Client: The target is a DUF835 domain-containing protein from Thermococcus.

Target sequence: MMFPKLAKSWRAKKNVDEKGTRIISPMELGDVILSVSKLFPVLFVGRIPPKALFSYLRVPAGKVKPLWLTTVETQSPYAINPRHLYKLGAIIEREVKANGSQVIVDGIEYLIIENGLEPTLKFLGQVKDVTALHGSSLYVVASDALSEKEVVPIRRVLGLP

Starting minibinder: MSLTYEEIKEIAKEMVENGNGSPEEVIEKARELFKNSEGFFAIVVLFFHLYFTFKIEEKRKSR

Predicted structure:
């Protein structure tokens, strides 16, 4: 019932979503994954393990590609260390350019913990620029864990009010 | 109506506090709790988001 304070205060502006960048609530995340993946390839950056996405949630593996943020050493081909922002950014750029992938980022608070706020903001700005350049979309999940000091610069780097 | 945002949030919070940390344990618990819920996909996605958010938030507060 209650949206996160951020999401409740900053509902997506209907008049400006043509820019292809949106902040979404965690309650919208599942619907965004399903609806976008019907039309476009989806690159899902986040903490939800691939096993959960593919085995329990049954997302279409041909349409949804996870970039699983984890520091645990693993054989999974989807795992990306959250401290390796350059690698994460390069993979995102390659997929967006090659496939027109739409990008969903869940776990900004984890990127901040592992890298600090400023490197995370630079990463987000780069992803925004890549998606805008290639006409794809960026969806950033507004987490309850984000403080006002973190949210304001995130909105600024994404070009949102 | 099956589960509210606040109910899912409390379940996720309790799992973090009880030390359920492995992805397999989280997946099995989510399957058990939500398998017959209306809107299963959206609920489980929300649950996983909240679970991992609380794990990070608790670490930030503990320091």
């Amino acid at each position: 019932m209650m949206f996160p304070k951020l999401a409740k205060s900053w509902r997506a502006k209907k008049n400006v979503d043509e820019k292809g960048t949106r902040i979404i609530s965690p309650m919208e995340l599942g619907d965004v994954i399903l609806s976008v993946s019907k039309l476009f390839p989806v690159l899902f950056v986040g903490r939800i393990p691939p096993k959960a996405l593919f085995s329990y949630l049954r997302v279409p593996a041909g349409k949804v590609k996870p970039l699983w943020l984890t520091t645990v050493e693993t054989q999974s081909p989807y795992a990306i260390n959250p401290r390796h922002l350059y690698k994460l950014g390069a993979i995102i750029e390659r997929e967006v350019k090659a496939n027109g992938s739409q990008v969903i980022v869940d776990g900004i608070e984890y990127l901040i913990i592992e890298n600090g706020l400023e490197p995370t903001l630079k990463f987000l700005g780069q992803v925004k620029d890549v998606t805008a350049l290639h006409g794809s979309s960026l969806y950033v999940v507004a987490s309850d864990a984000l403080s006002e000091k973190e949210v304001v610069p995130i909105r600024r780097v994404l070009g949102l009010p | 109506m099956s589960l509210t945002y606040e109910e899912i949030k409390e379940i996720a919070k309790e799992m973090v506090e009880n030390g359920n940390g492995s992805p397999e344990e989280v997946i099995e618990k989510a399957r058990e709790l939500f398998k017959n819920s209306e809107g299963f996909f959206a609920i489980v996605v929300l649950f996983f988001h909240l679970y991992f958010t609380f794990k990070i938030e608790e670490k930030r507060k503990s320091r």

Consultant: All the structures and binding outcomes here are computed predictions, not measurements.

Client: Does the E24P variant improve binding to the target?

Consultant: No, predicted binding is about the same, so the starting design stays. In the binder's second helix, Glu24 grazes target Lys51, whereas proline rests against target Tyr56. The pose shifts and binder Ile27 loses Lys51, so gain and loss may cancel.

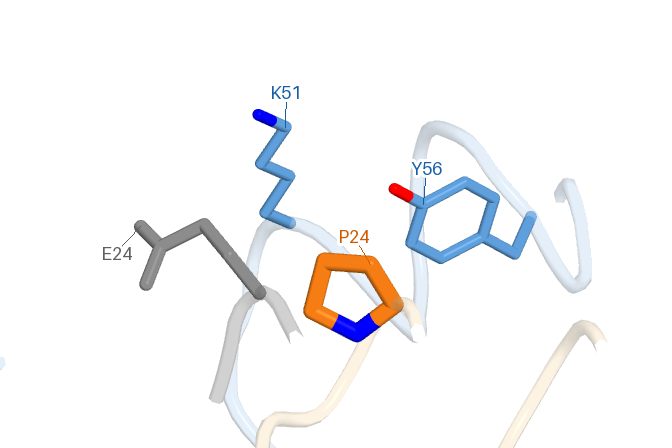
E24P beside target Lys51 and Tyr56, with the old side chain gray, the new one orange and target residues blue. These views use one predicted model apiece and draw its polar contacts as dashes; only those that persist from model to model count as bonds in the text.

Client: Is E57K worth pursuing?

Consultant: Yes, it is predicted to bind better and becomes the best design so far. Glu57, in the binder's third helix, touches target Ala145; lysine also reaches target Asp144, and binder His49 gains a hydrogen bond to the backbone of target Ala142. A positive charge plausibly suits that aspartate better than a negative one.

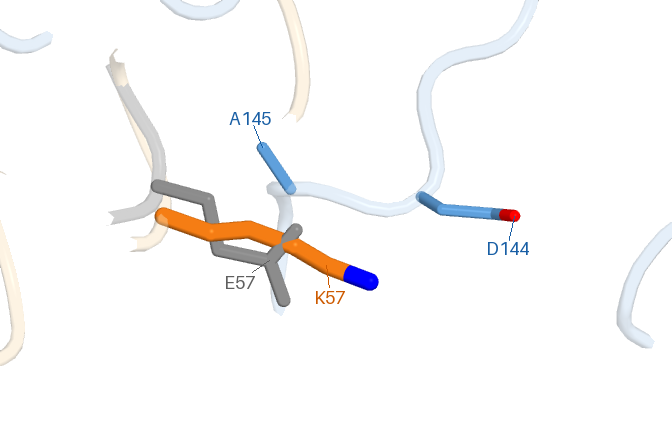
E57K beside target Asp144 and Ala145.

Client: Do E25K, A42K and R60K give better affinity than the best design so far?

Consultant: No, far poorer predicted affinity. Binder Lys42 gains a salt bridge to target Asp31, but Lys60 loses the one arginine makes with target Glu150. Binder position 25 has no lasting contact either way. Lysine's shorter reach at 60 may matter, though no variant isolates it.

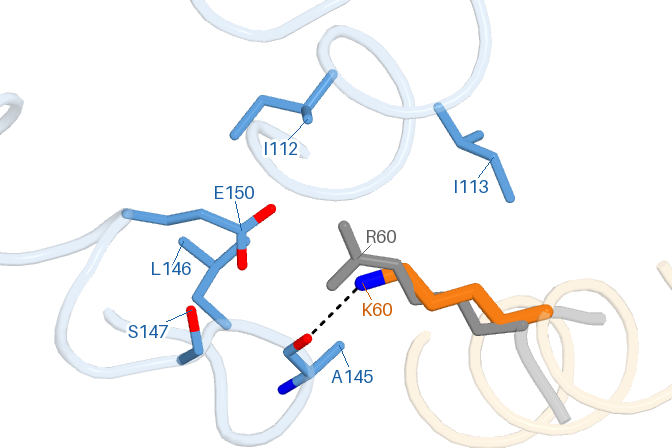
R60K among target Ile113, Ala145 and Glu150.

Client: How would you categorise A42K, F48Y and T53V together?

Consultant: Affinity-reducing, by prediction. Binder Phe48 lies against target Ile48, Pro49 and Ala52; the more polar tyrosine trades the last two for Arg47. Binder Val53 only brushes the target loop that threonine leans on, while Lys42 touches target Asp31. The blame cannot be assigned from this variant.

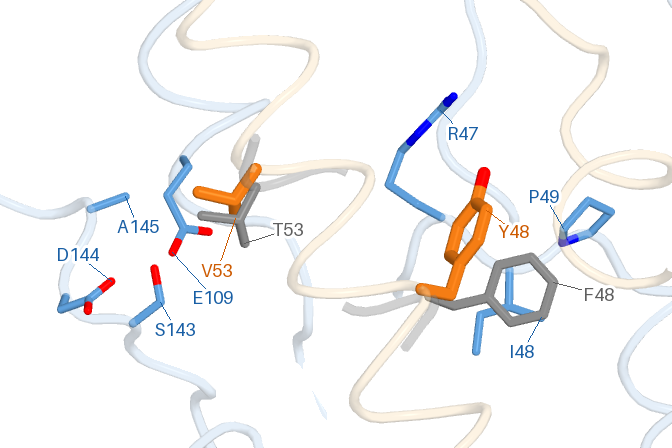
F48Y and T53V near target Arg47, Ile48, Pro49, Asp144 and Ala145.

Client: Weaker or stronger with T53V alone?

Consultant: Neither, as modelled, so Thr53 stays. Similar in size but lacking the hydroxyl, valine sits more loosely against target Asp144 and Ala145 at no evident cost. That points toward A42K or F48Y in the previous loss.

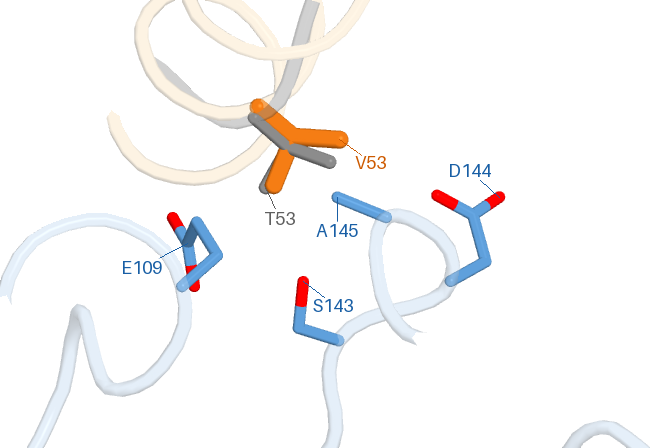
T53V near target Glu109, Ser143, Asp144 and Ala145.

Client: True or false: Y5W, K9R and E24D weaken binding.

Consultant: True, it is predicted to weaken. In the binder's first helix, Trp5 still touches target Met27 but loses tyrosine's hydrogen bond to target Asp144. Binder positions 9 and 24 lose their faint contacts with target Asp144 and Lys51. Any of these losses could contribute.

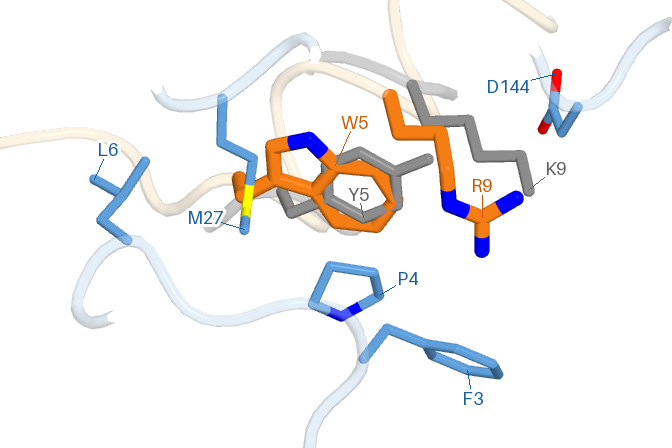
Y5W and K9R near target Met27 and Asp144.

Client: Is the variant with F41W, L46M and R60M an improvement?

Consultant: No, a large predicted regression, with no reliable pose to interpret. Beforehand, binder Phe41 nestles among target Gly30, Ile33, Leu34, Leu57 and Val59, and binder Leu46 covers target Pro26 and Met27. Tryptophan might crowd its site, and methionine cannot replace Arg60's salt bridge.

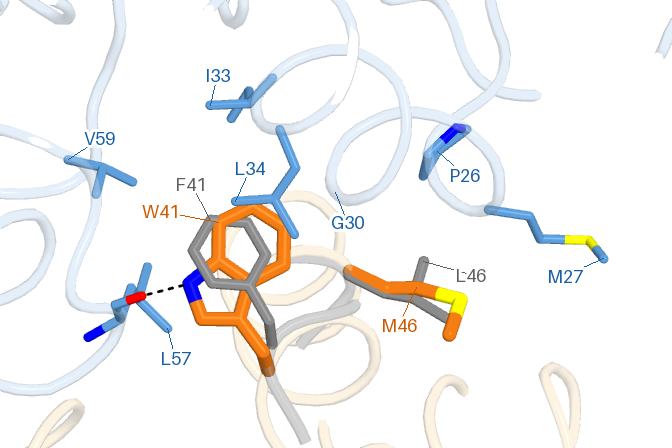
F41W and L46M with target Pro26, Met27, Ile33, Leu34 and Leu57.

Client: Is F52L worth taking further?

Consultant: No, it is predicted to bind far worse. Binder Phe52 lies against target Arg47. Leucine keeps that contact, adds a backbone hydrogen bond to it and touches target Ile48, but the pose shifts and the binder's second helix loses contacts. A flat aromatic ring may suit arginine better than a branched chain does.

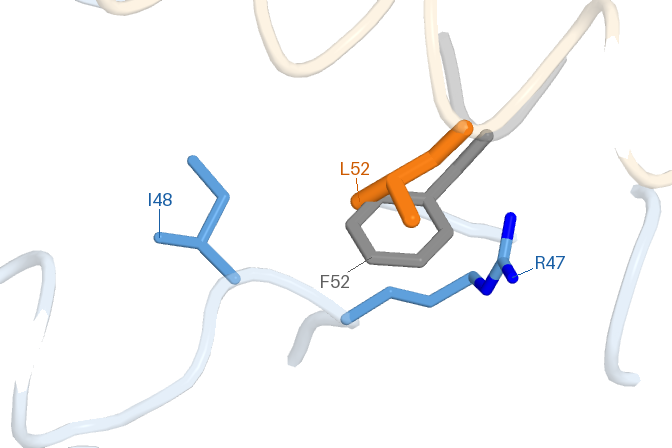
F52L beside target Arg47 and Ile48.

Client: Does F41A give better affinity?

Consultant: No, poorer computed affinity. Of the hydrophobic patch under binder Phe41, alanine reaches only target Leu57. A methyl group probably buries too little of that surface.

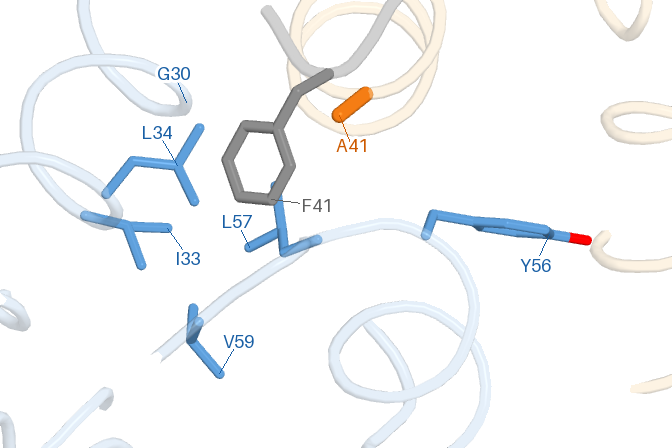
F41A among target Gly30, Ile33, Leu34, Leu57 and Val59.

Client: Is K57L affinity-enhancing, affinity-reducing or neutral?

Consultant: Affinity-reducing, in the prediction. Leucine keeps target Ala145 but loses Asp144, and binder His49's bond to target Ala142 disappears. This supports the idea that a positive charge helps here.

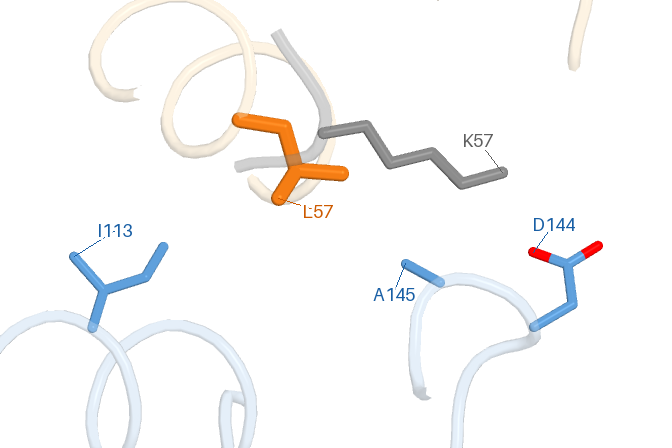
K57L near target Ile113, Asp144 and Ala145.

Client: Weaker or stronger with E6I, L46V and K59L?

Consultant: Far weaker, as predicted, and no dependable pose emerges. Beforehand, binder Glu6 has no lasting contact, while Lys59 touches target Ile113. Valine at 46 may be too short to cover target Pro26 and Met27, but that is conjecture.

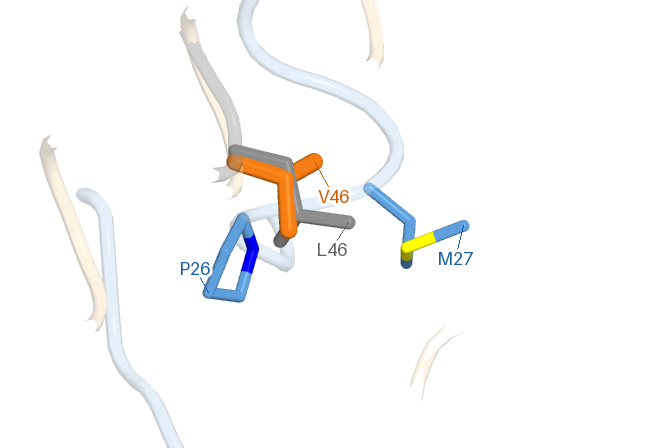
L46V with target Pro26 and Met27.

Client: True or false: R31I, K57L and R63N weaken binding.

Consultant: False, predicted binding strengthens, and all three mutations join the best design so far. Binder Ile31 rests on target Tyr56 as arginine does, though without the backbone hydrogen bond, and binder Phe40 gains target Leu57. The binder's own Leu57 again loses target Asp144, and position 63 stays out of contact.

Since K57L alone hurts, the gain presumably involves the other mutations. Isoleucine against an aromatic ring is a plausible source, but R31I is never tried alone.

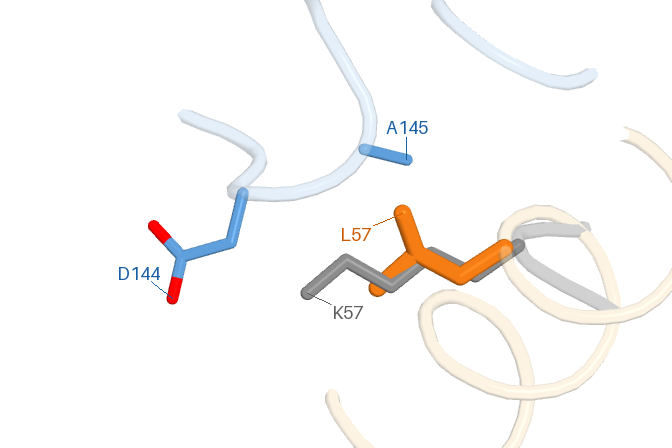
K57L beside target Asp144 and Ala145.

Client: Do S37P, V45I and K61E improve binding?

Consultant: No, a predicted regression. Binder Val45 sits on target Leu29, Gly30 and Ile33; isoleucine exchanges Ile33 for Ile48. The pose shifts, and binder Ile27 loses target Pro49 and Ala52. Neither binder position 37, in a loop, nor 61 makes steady contact, though indirect effects are possible.

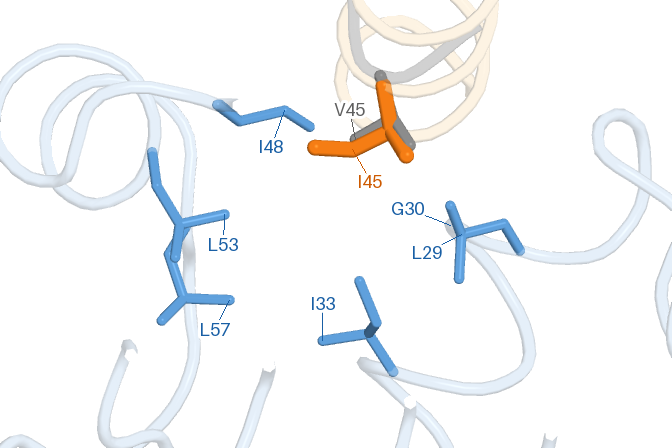
V45I among target Leu29, Gly30, Ile33 and Ile48.

Client: Is the variant with E38D, V45I and K59I worth pursuing?

Consultant: No, it is expected to bind worse. Binder Ile45 makes the same exchange, Ile59 loses lysine's contact with target Ile113, and loop position 38 stays unengaged. Both V45I variants fall back, hinting that extra bulk fits poorly, though neither isolates it.

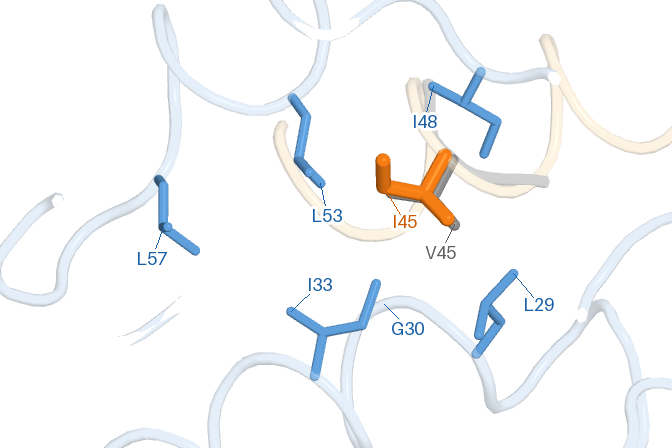
V45I with target Leu29, Gly30, Ile33 and Ile48.

Client: Do I31W, F52G and R60Y give better affinity?

Consultant: No, far poorer modelled affinity. Binder Trp31 keeps target Tyr56, but Gly52 nearly loses target Arg47 and may loosen its own helix. Binder Tyr60 hydrogen-bonds to target Glu114, giving up the bonds to Glu150 and Ala145. Losing either the ring or the charge could be costly.

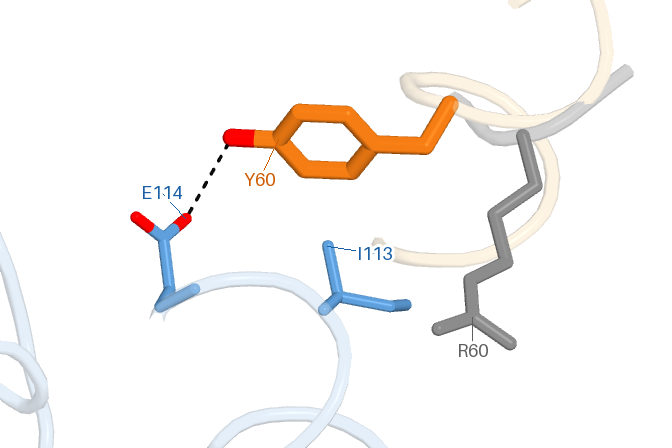
R60Y near target Ile113 and Glu114, with the old binder laid onto the new pose.

Client: How would you categorise E28I, H49Y and K59V?

Consultant: Strongly affinity-reducing by prediction, with no trustworthy pose. Binder His49 fits against target Pro26 and Ser143, hydrogen-bonding to Asp106 and the Ala142 backbone; the larger tyrosine may not fit that arrangement. Binder Glu28's slight touch on target Tyr56 and Lys59's contact with target Ile113 are also at stake.

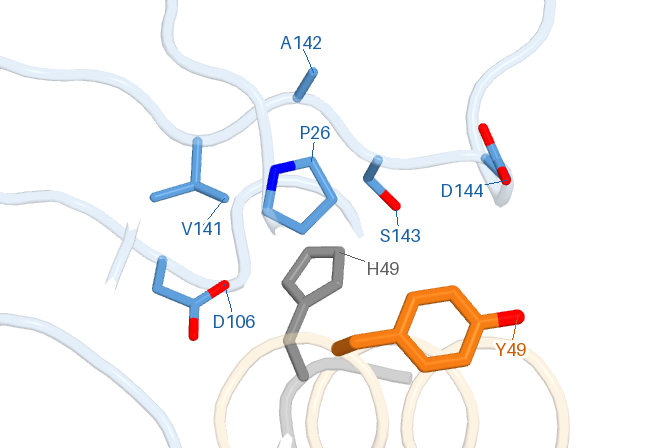
H49Y laid onto the earlier design's pose, near target Pro26, Asp106, Ala142 and Ser143.

Client: Weaker or stronger with F41K?

Consultant: Far weaker, in the prediction. Like alanine, lysine retains only target Leu57, and binder Phe40 and Val44 now lose that residue. Putting a charge on a hydrophobic patch probably explains why it fares worse than simply removing the ring.

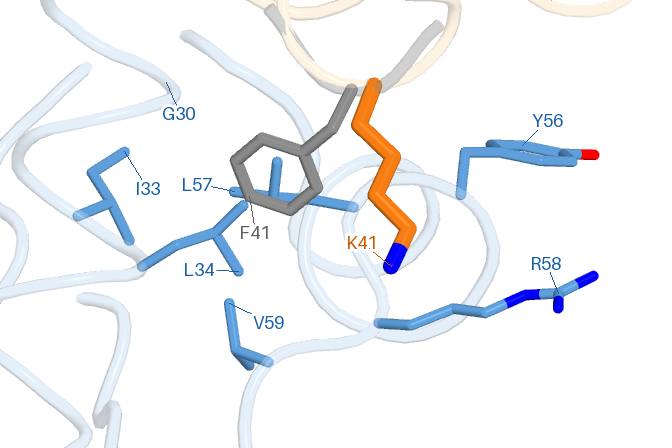
F41K among target Gly30, Ile33, Leu34, Leu57 and Val59.

Client: True or false: E24K, E28K and V44L weaken binding.

Consultant: True, and the predicted loss is large. Binder Val44 rests on target Leu57, whereas leucine merely skims target Ala52. The lysines lose the glutamates' light contacts with target Lys51 and Tyr56. Added bulk or reversed charges could be responsible.

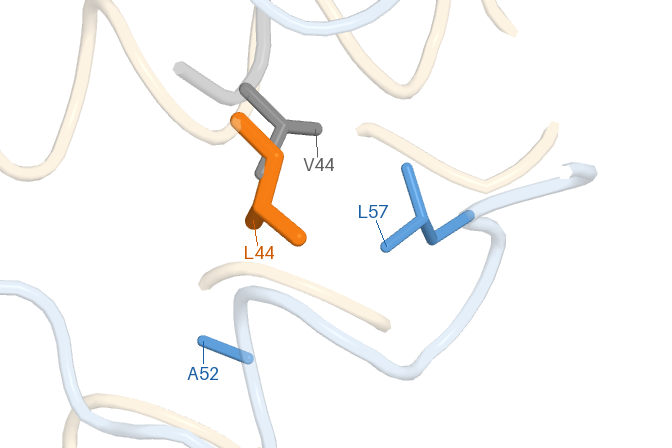
V44L near target Ala52 and Leu57.

Client: Do E24M, I27K and L57M represent an improvement?

Consultant: No, a large computed regression. Binder Ile27 spans target Pro49, Ala52 and Tyr56; lysine keeps only Ala52 and hydrogen-bonds to Ser55. Binder Met24 makes no lasting contact, and Met57 keeps target Ala145. Lost hydrophobic packing at 27 is a likely but unisolated cause.

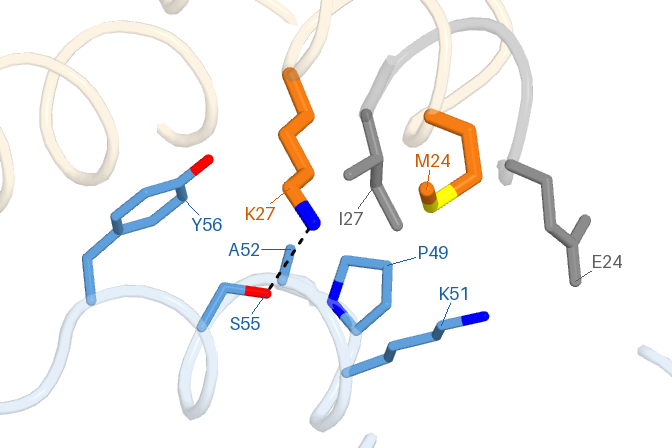
I27K and E24M near target Pro49, Lys51, Ala52, Ser55 and Tyr56.

Client: Which design is best overall?

Consultant: The one carrying R31I, E57L and R63N relative to the start, which it is predicted to far outperform.

Final sequence: MSLTYEEIKEIAKEMVENGNGSPEEVIEKAIELFKNSEGFFAIVVLFFHLYFTFKILEKRKSN

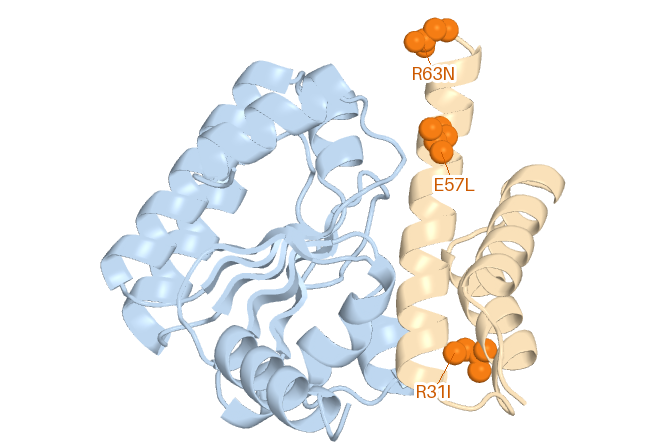
The final complex, target pale blue and binder pale orange, with side chains that differ from the start as orange spheres.

Client: What does this target want from a binder?

Consultant: The predictions favor an interface carried mainly by the binder's third helix. Single mutations support two rings most clearly: Phe41 on the hydrophobic patch around target Ile33 and Leu57, and Phe52 against target Arg47.

Combined mutations suggest, less firmly, keeping the binder's compact Val44 and Val45, its hydrophobic Ile27, Leu46 and Phe48, His49 for hydrogen bonding to target Asp106, and Arg60 for the salt bridge with target Glu150. Binder Ile31 appears to suit target Tyr56. At binder position 57, lysine beats glutamate and leucine in single comparisons, although the best design carries leucine.

The predictions disfavor shrinking or charging binder position 41, removing the ring at 52, and probably enlarging 44, 45 or 49. A new polar contact does not rescue the variants here that give up this core packing or Arg60's salt bridge.